The target is a response regulator from Sphingomonadaceae, and the sequence used here may be a single domain of that protein. The binder is a 115-residue nanobody.

Target sequence: MGRSLVGQYILIVEDEYFIAADLARALEAEGATILGPFCDLVLAMKAARENHIDLALLDVNLNGEHCYSVAELLEDRAVPFLFLTGYDRATLPERFRSVPRLTKPFSTGAVLREIGQLVVD

Starting nanobody: QVQLQESGGGLVQPGGSLRLSCAASGSTSSIKRMGWYRQPPGKQREWVATIYSDGDTLYADSVKGRFAISRDNAKNTVYLQMNDLKPEDTAVYYCNARQGFALSWGQGTQVTVSS

A model of the two together, with the target as the first chain:
Amino acid sequence: MGRSLVGQYILIVEDEYFIAADLARALEAEGATILGPFCDLVLAMKAARENHIDLALLDVNLNGEHCYSVAELLEDRAVPFLFLTGYDRATLPERFRSVPRLTKPFSTGAVLREIGQLVVD
Amino acid sequence: QVQLQESGGGLVQPGGSLRLSCAASGSTSSIKRMGWYRQPPGKQREWVATIYSDGDTLYADSVKGRFAISRDNAKNTVYLQMNDLKPEDTAVYYCNARQGFALSWGQGTQVTVSS
Repeated sequence: MGRSLVGQYILIVEDEYFIAADLARALEAEGATILGPFCDLVLAMKAARENHIDLALLDVNLNGEHCYSVAELLEDRAVPFLFLTGYDRATLPERFRSVPRLTKPFSTGAVLREIGQLVVD
Repeated sequence: QVQLQESGGGLVQPGGSLRLSCAASGSTSSIKRMGWYRQPPGKQREWVATIYSDGDTLYADSVKGRFAISRDNAKNTVYLQMNDLKPEDTAVYYCNARQGFALSWGQGTQVTVSS
């Protein structure tokens, strides 16, 4: 599966340092350019508005806040994304019910498989 | 389905200007963003500029200040004004449009910057 993400700009919004670092390294090994990882909603929103993004990985619970403002911007801009959810499997707003999600803990292989399904178009 | 047709490519000397056009037809009312990509000789396709339905624009660092993307809603056409062209801008330029997850590409137009 190597280099399957060459030329892709991927936003990561995740406040767990080790998870964020592992995701970034795995995606960079596939050729992606990483925006972030961001652990702050204000910075994530700024980055999402100001940068070209091909897809995004969004932690639903970011420092006790939900990332739905970022998700709304990405949806309005037709940027595919998936949610990363914690053990409690947070209830998503109706507009995001069909968005793919991965429950923590997840492997980087599982992330790569889900991303592959999103970029099949 | 959206169909895209690029035009305006050609040969130009360094420092010159070109304006590329991308006319969209078909089901255009749901387009959320349009953009320009380019593929230099022997290289992978790279992103150049994007215009969103809300009017925001974004540019690759290599073209900021030299290129401007704009939209004519009456003609369903997106433009790329390319100024101060350099030999490294030589590429096939592709227009694209995205409607949710659906992505449409044009066939491309050649831009050659050479003395």

Numbering runs sequentially along each chain, with no antibody scheme. The site takes in two helix ends and their adjoining loops, around target residues E50 to I53 and R77 to A78. The starting nanobody meets it with all three CDR loops and with framework residues Y37, Q44 and W47.

All structures and binding outcomes here are computed, and none has been measured. Each candidate adds mutations to the parent, the best design up to that point, and is compared with it.

## Candidate 1

D54W/D56I/F101K/L103R scores far below the parent, the starting nanobody. In the parent, CDR2 residue D56 forms a salt bridge with target R77, and CDR3 residue F101 rests against target P80 and L118. Isoleucine cannot pair with a charge, and lysine is a poor substitute on a hydrophobic patch. Either could matter, but the candidate has no reliable pose to inspect.

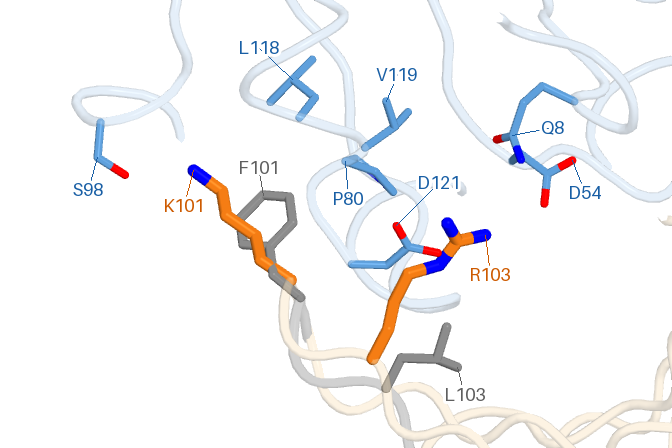
F101K and L103R near target P80, L118 and D121, with old side chains in gray, new ones in orange and target residues in blue. Here and below, any dashes link polar atoms that lie close in one sampled model; the text goes by what most predictions agree on, which may be fewer bonds.

## Candidate 2

R33N/D56N/A102D/L103S is predicted to weaken binding, and its placement is uncertain. The parent's R33, in CDR1, hydrogen-bonds to the backbone of target I53, which a shorter asparagine may not reach. D56N keeps roughly the same shape but removes the charge facing target R77. Binder positions 102 and 103 have no steady contacts to lose.

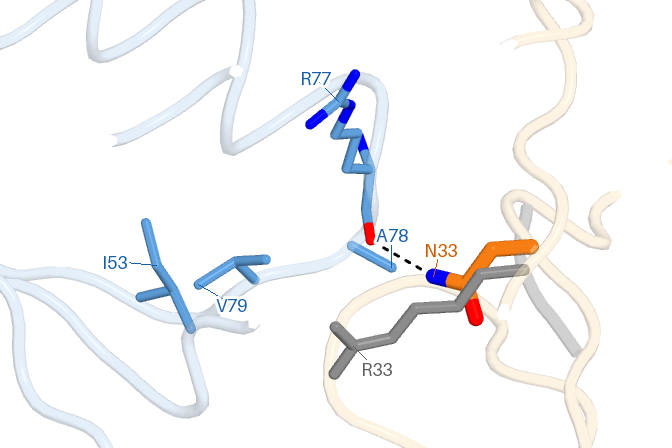
R33N beside target I53, R77, A78 and V79.

## Candidate 3

G100L/L103Q comes out ahead in the prediction and becomes the parent. In CDR3, G100 only grazes target A78, whereas leucine packs against target E75, A78 and V79. Binder Q103 lightly touches target D121, and framework Y37 loses its hydrogen bond to target H52. The added packing is a plausible source of the gain, though neither mutation is tested alone.

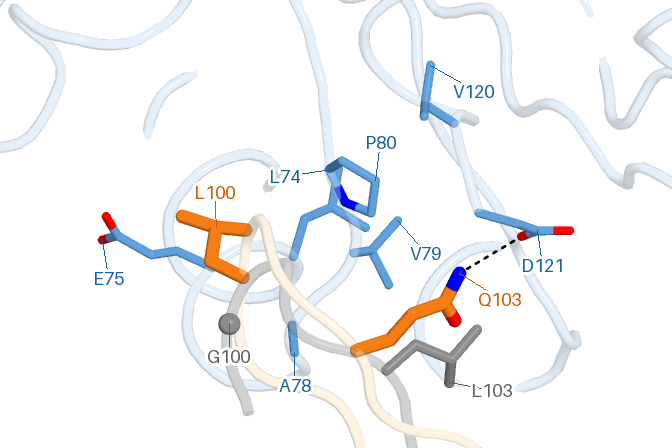
G100L and L103Q with target E75, A78, V79 and D121.

## Candidate 4

R33L/F101I is expected to be a much weaker binder. The parent's R33 now packs against target A78 and hydrogen-bonds to its backbone, a bond that a leucine side chain cannot make. F101I puts a smaller, branched group where the ring meets target P80 and L118. No dependable pose emerges to separate the two effects.

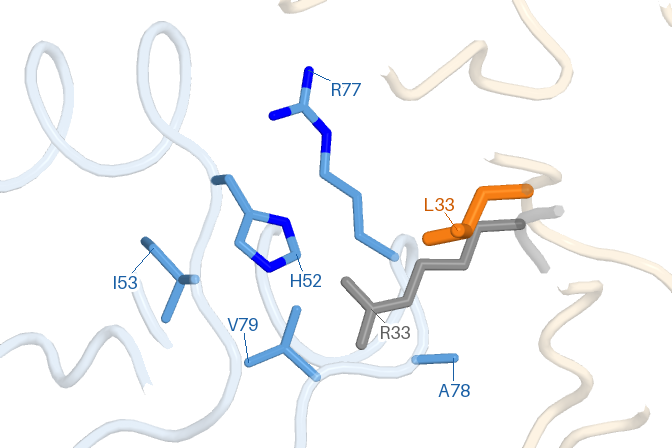
R33L near target R77, A78 and V79.

## Candidate 5

R33Q is predicted to strengthen binding and is carried forward. Glutamine hydrogen-bonds to the backbone of target R77, replacing arginine's contacts with A78. The neighbors adjust: binder K32 packs against target R77, R98 forms a salt bridge with target D54, and Q103 bonds to the backbone of target V120. Meanwhile, binder R98 loses a backbone hydrogen bond to target A78, and L100 stops packing against that residue.

Because this is a single mutation, the gain belongs to it. A neutral side chain that can still donate a hydrogen bond may sit more comfortably than arginine among so many positive charges.

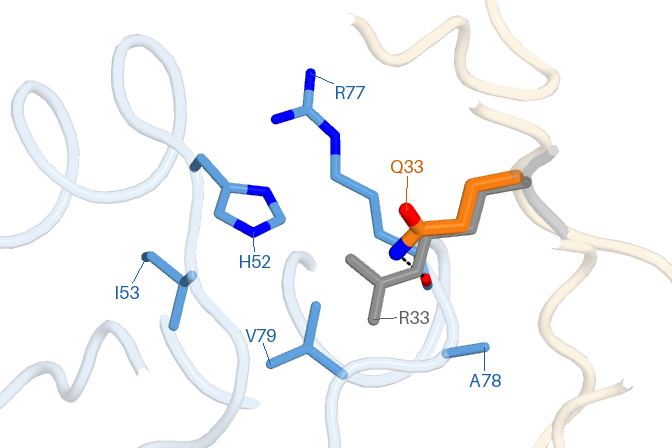
R33Q with target I53, R77 and A78.

## Candidate 6

L58Y scores far below the parent. In CDR2, leucine lies against target E50 and N51. Tyrosine keeps that packing and adds a hydrogen bond to the backbone of target R49, while framework Y37 and W47 gain contacts with target D54, Y9 and H52. These contacts do not explain the drop, and they show that a busier interface need not be predicted to bind better.

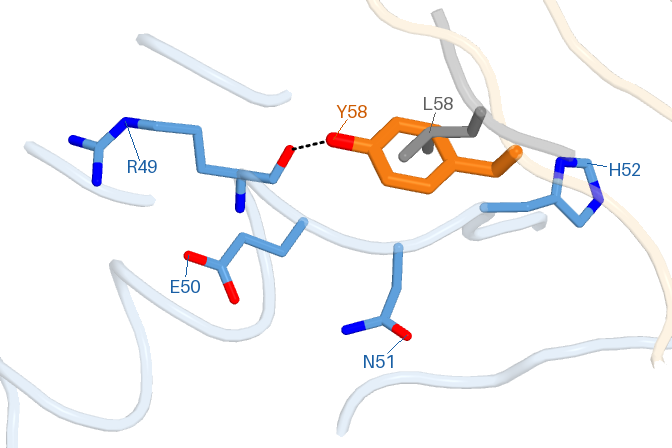
L58Y alongside target R49, E50, N51 and H52.

## Candidate 7

D56V/R98G falls far behind in the prediction, with no trustworthy pose. Each mutation removes one side of a salt bridge: binder D56 pairs with target R77, and binder R98, in CDR3, pairs with target D54. Neither valine nor glycine can supply a charge, so lost pairing is a likely cause.

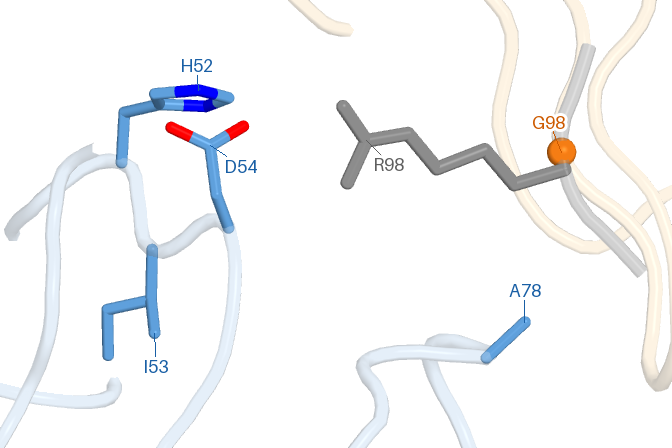
R98G near target H52, I53, D54 and A78.

## Candidate 8

S53Y scores about level with the parent, which stays in place. The CDR2 serine hardly reaches target D76, while tyrosine packs against it. However, the salt bridge that the parent's D54 now makes with target R77 disappears. The gain and the loss may cancel.

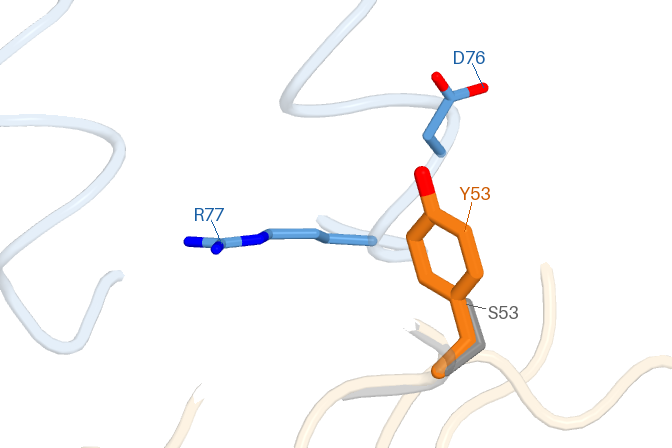
S53Y next to target D76 and R77.

## Candidate 9

T50V/Y52G/D54P/D56Y is predicted to weaken binding sharply and cannot be placed with confidence. In the parent, CDR2 surrounds target R77: Y52 packs against it, and D54 and D56 balance its charge. This candidate removes the ring and both acids, and glycine and proline may also reshape the loop. T50V alters only a faint contact with target H52.

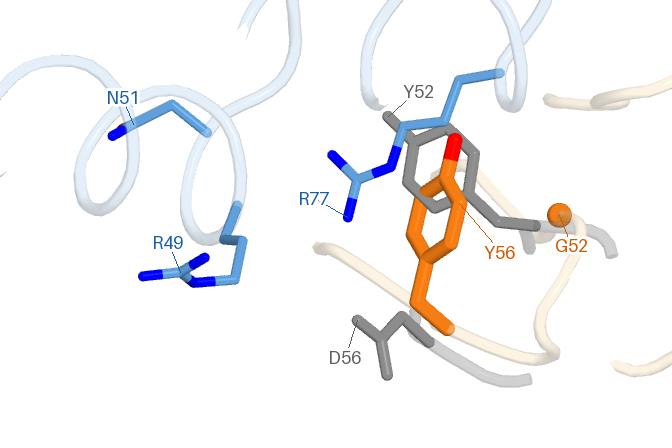
D56Y and Y52G near target R49, N51 and R77.

## Candidate 10

L58N is expected to be a weaker binder. Asparagine retains leucine's packing against target E50 and N51 and bonds to the backbone of target R49. Framework W47 gains a hydrogen bond to target H52, but binder L100 no longer packs against target E75. As with tyrosine at this position, reaching the R49 backbone brings no benefit overall, and the contacts give no clear reason.

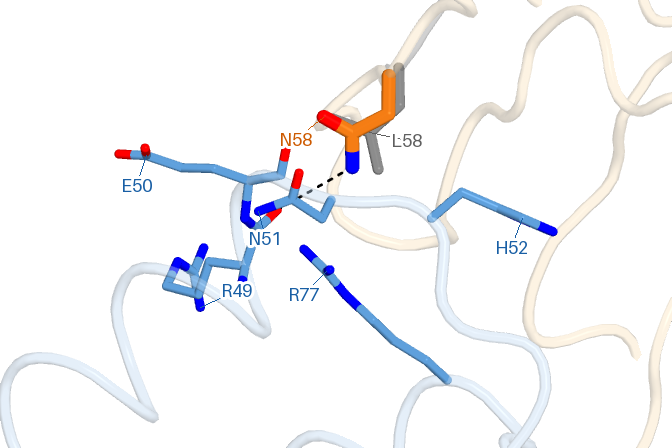
L58N with target R49, E50, N51 and H52.

## Candidate 11

R98I scores far below the parent, and no convincing pose is found. This mutation isolates the binder arginine that pairs with target D54. Isoleucine is shorter and uncharged, so it could leave that acid without a partner at the interface. The result suggests that losing R98 could by itself account for candidate 7.

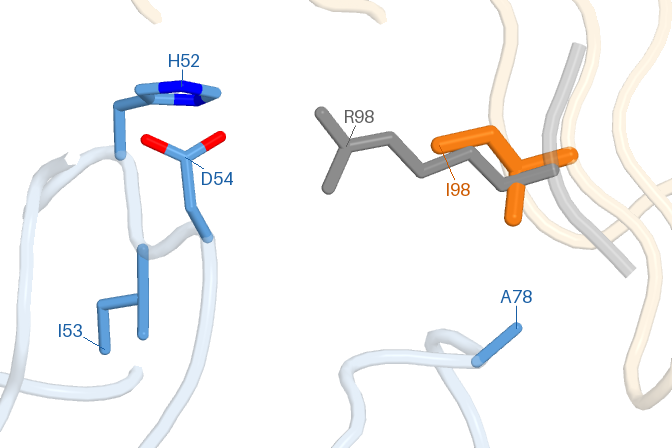
R98I beside target H52, I53, D54 and A78.

## Candidate 12

Q33Y/Y52E/L58N/R98N comes out far behind in the prediction, without a settled pose. It replaces the glutamine bonded to target R77's backbone, the ring lying against that arginine, and the partner of target D54. It also includes L58N, already unfavorable alone. A glutamate near target R77 might look complementary, but any benefit is hidden among these changes.

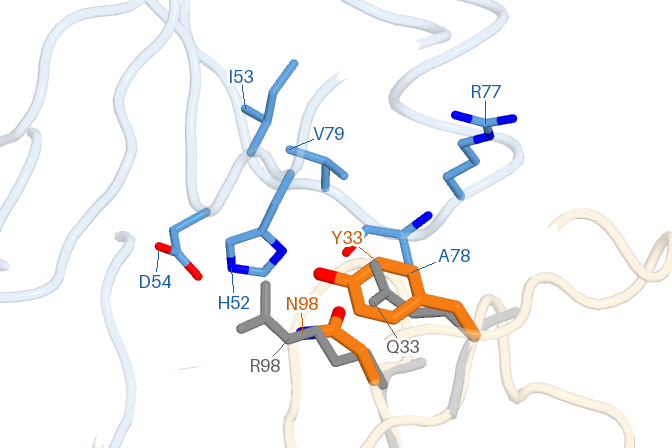
Q33Y and R98N, laid onto the parent's pose, near target D54, R77 and A78.

## Candidate 13

K32W/Y52H/D54R/L58K is expected to bind far more weakly, and its position on the target is unresolved. The parent's K32, in CDR1, lies along target D76, R77 and A78, where tryptophan may be too bulky. D54R turns a salt-bridge partner of target R77 into a like charge. Y52H and L58K also alter the packing against target R77, E50 and N51, so no single cause stands out.

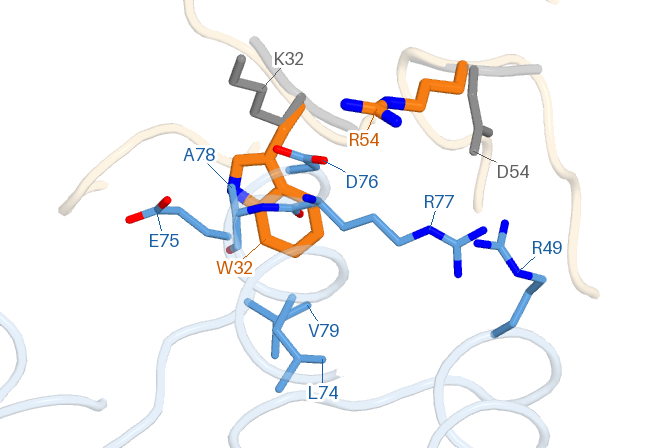
K32W and D54R, overlaid on the parent's pose, with target R49, D76, R77 and A78.

## Candidate 14

Q33H/S53K scores far below the parent and yields no reliable pose. Histidine may lack the flexibility to reproduce glutamine's bond to the backbone of target R77. Lysine replaces a serine that just brushes target D76, and although it could pair with that acid, it also brings positive charge close to target R77.

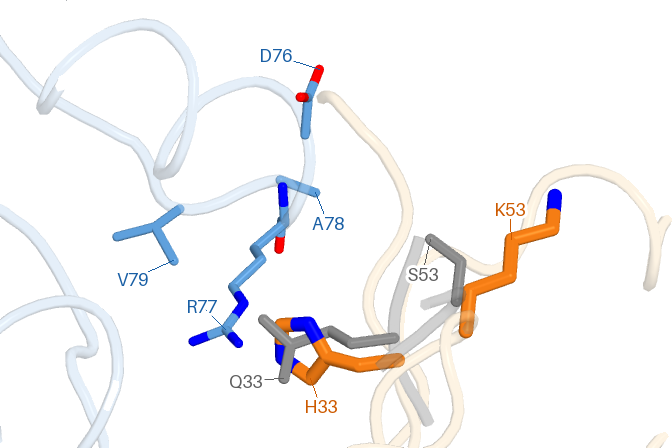
Q33H and S53K near target D76, R77 and A78.

## Candidate 15

Y52F/D56S/L58N/L100R is predicted to weaken binding greatly. Binder F52 still packs against target R77, but S56 only grazes it where aspartate made a salt bridge. Binder N58 packs against target N51 and bonds to its backbone, giving up the packing on E50. Binder R100 turns packing against target E75 into a salt bridge and bonds to the backbone of target R95.

Framework W47 gains contacts with target Y9 and H52, while Q103 loses its bond to target V120. The new contacts apparently fail to offset the losses, among which D56S and L58N are reasonable suspects.

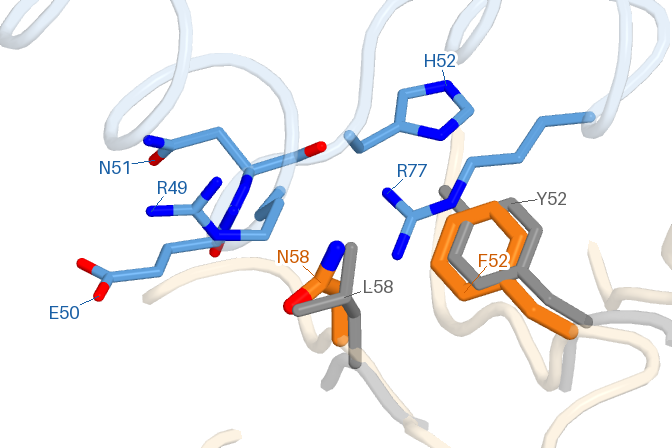
L58N and Y52F with target E50, N51, H52 and R77.

## Candidate 16

Y52F/S53Y/L58T/F101Y scores above the parent and replaces it. Binder F52 preserves the packing against target R77, so the tyrosine hydroxyl seems dispensable, and Y53 packs against target D76. Binder T58 trades leucine's packing on target E50 for a hydrogen bond to its backbone, and lies against target N51 and H52. F101 has no steady contact in the parent, and Y101 merely brushes target S98.

Binder Y37 and T50 gain hydrogen bonds to target H52, and W47 packs against target Y9, although L100 loses its packing on target E75. The small threonine may let this face settle closer around target H52, but the credit belongs to the combination.

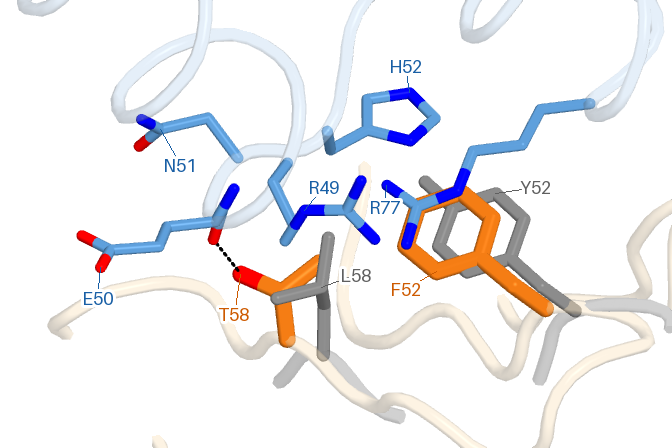
L58T and Y52F beside target E50, N51, H52 and R77.

## Candidate 17

F52K is expected to be a much weaker binder, with no dependable pose. Phenylalanine, like tyrosine before it, offers target R77 a flat aromatic surface, a common partner for arginine. Lysine removes that surface and adds a like charge, and either change could explain the result.

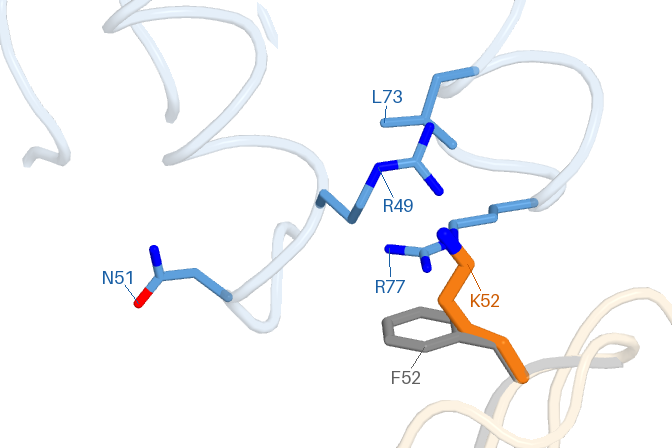
F52K, placed on the parent's pose, near target R49, N51, L73 and R77.

## Candidate 18

D54W lands far behind the parent in the prediction, and its pose is uncertain. The binder's aspartate forms a salt bridge with target R77. Tryptophan can pack against arginine in other settings, but here the lost charge or the added bulk seems costly, even with binder D56 still present.

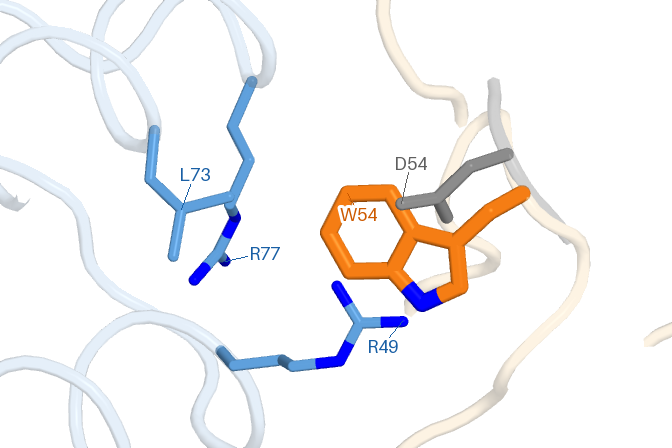
D54W near target R49, L73 and R77.

## Candidate 19

K32Q/D56W/R98H/L100H scores far below the parent and cannot be positioned reliably. It removes the binder's D56 salt bridge to target R77 and swaps R98, the partner of target D54, for a shorter, mostly neutral histidine. It also changes K32's packing along target D76 to A78 and L100's light touch on target E75 and A78. The lost charge pairs are the likeliest explanation.

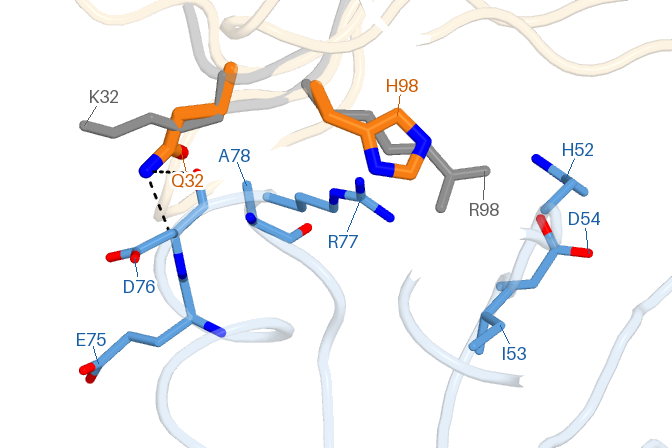
K32Q and R98H with target D54, D76, R77 and A78.

## What the target wants

The best design is candidate 16, which carries R33Q/Y52F/S53Y/L58T/G100L/F101Y/L103Q. It scores far above the starting nanobody, and its interface is predicted with confidence.

Final nanobody: QVQLQESGGGLVQPGGSLRLSCAASGSTSSIKQMGWYRQPPGKQREWVATIFYDGDTTYADSVKGRFAISRDNAKNTVYLQMNDLKPEDTAVYYCNARQLYAQSWGQGTQVTVSS

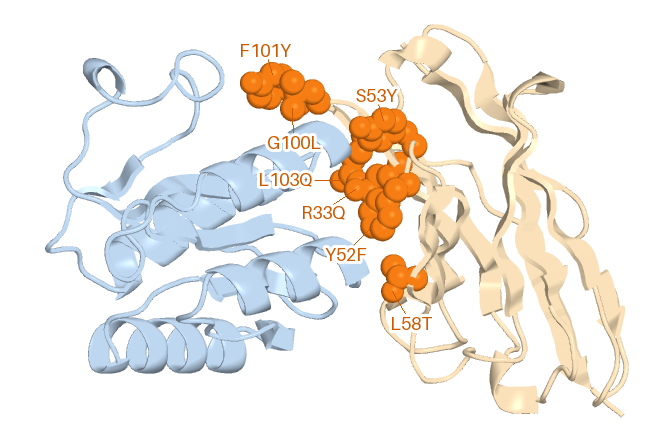
The final complex, with the target in pale blue, the binder in pale orange and side chains that differ from the start as orange spheres.

The predictions favor a binder built around target R77, with an aromatic ring at binder position 52, aspartates at 54 and 56, and glutamine at 33 bonding to the target backbone. They also favor arginine at binder 98, opposite target D54. Single mutations support positions 33, 52, 54 and 98, while the case for D56 rests on combinations.

Target H52 is a second anchor, hydrogen-bonded by binder Y37, W47 and T50, with the small, polar T58 alongside. Binder K32 and Y53 cover target D76, and Q44 packs against target V6. Leucine at binder 100 arrives in a favorable pair but ends with only light contact.

The predictions argue against removing the charged partners of target R77 and D54, putting positive charge at binder 52, or placing tyrosine or asparagine at binder 58. They favor keeping the ring and the salt bridges intact over adding contacts at their expense.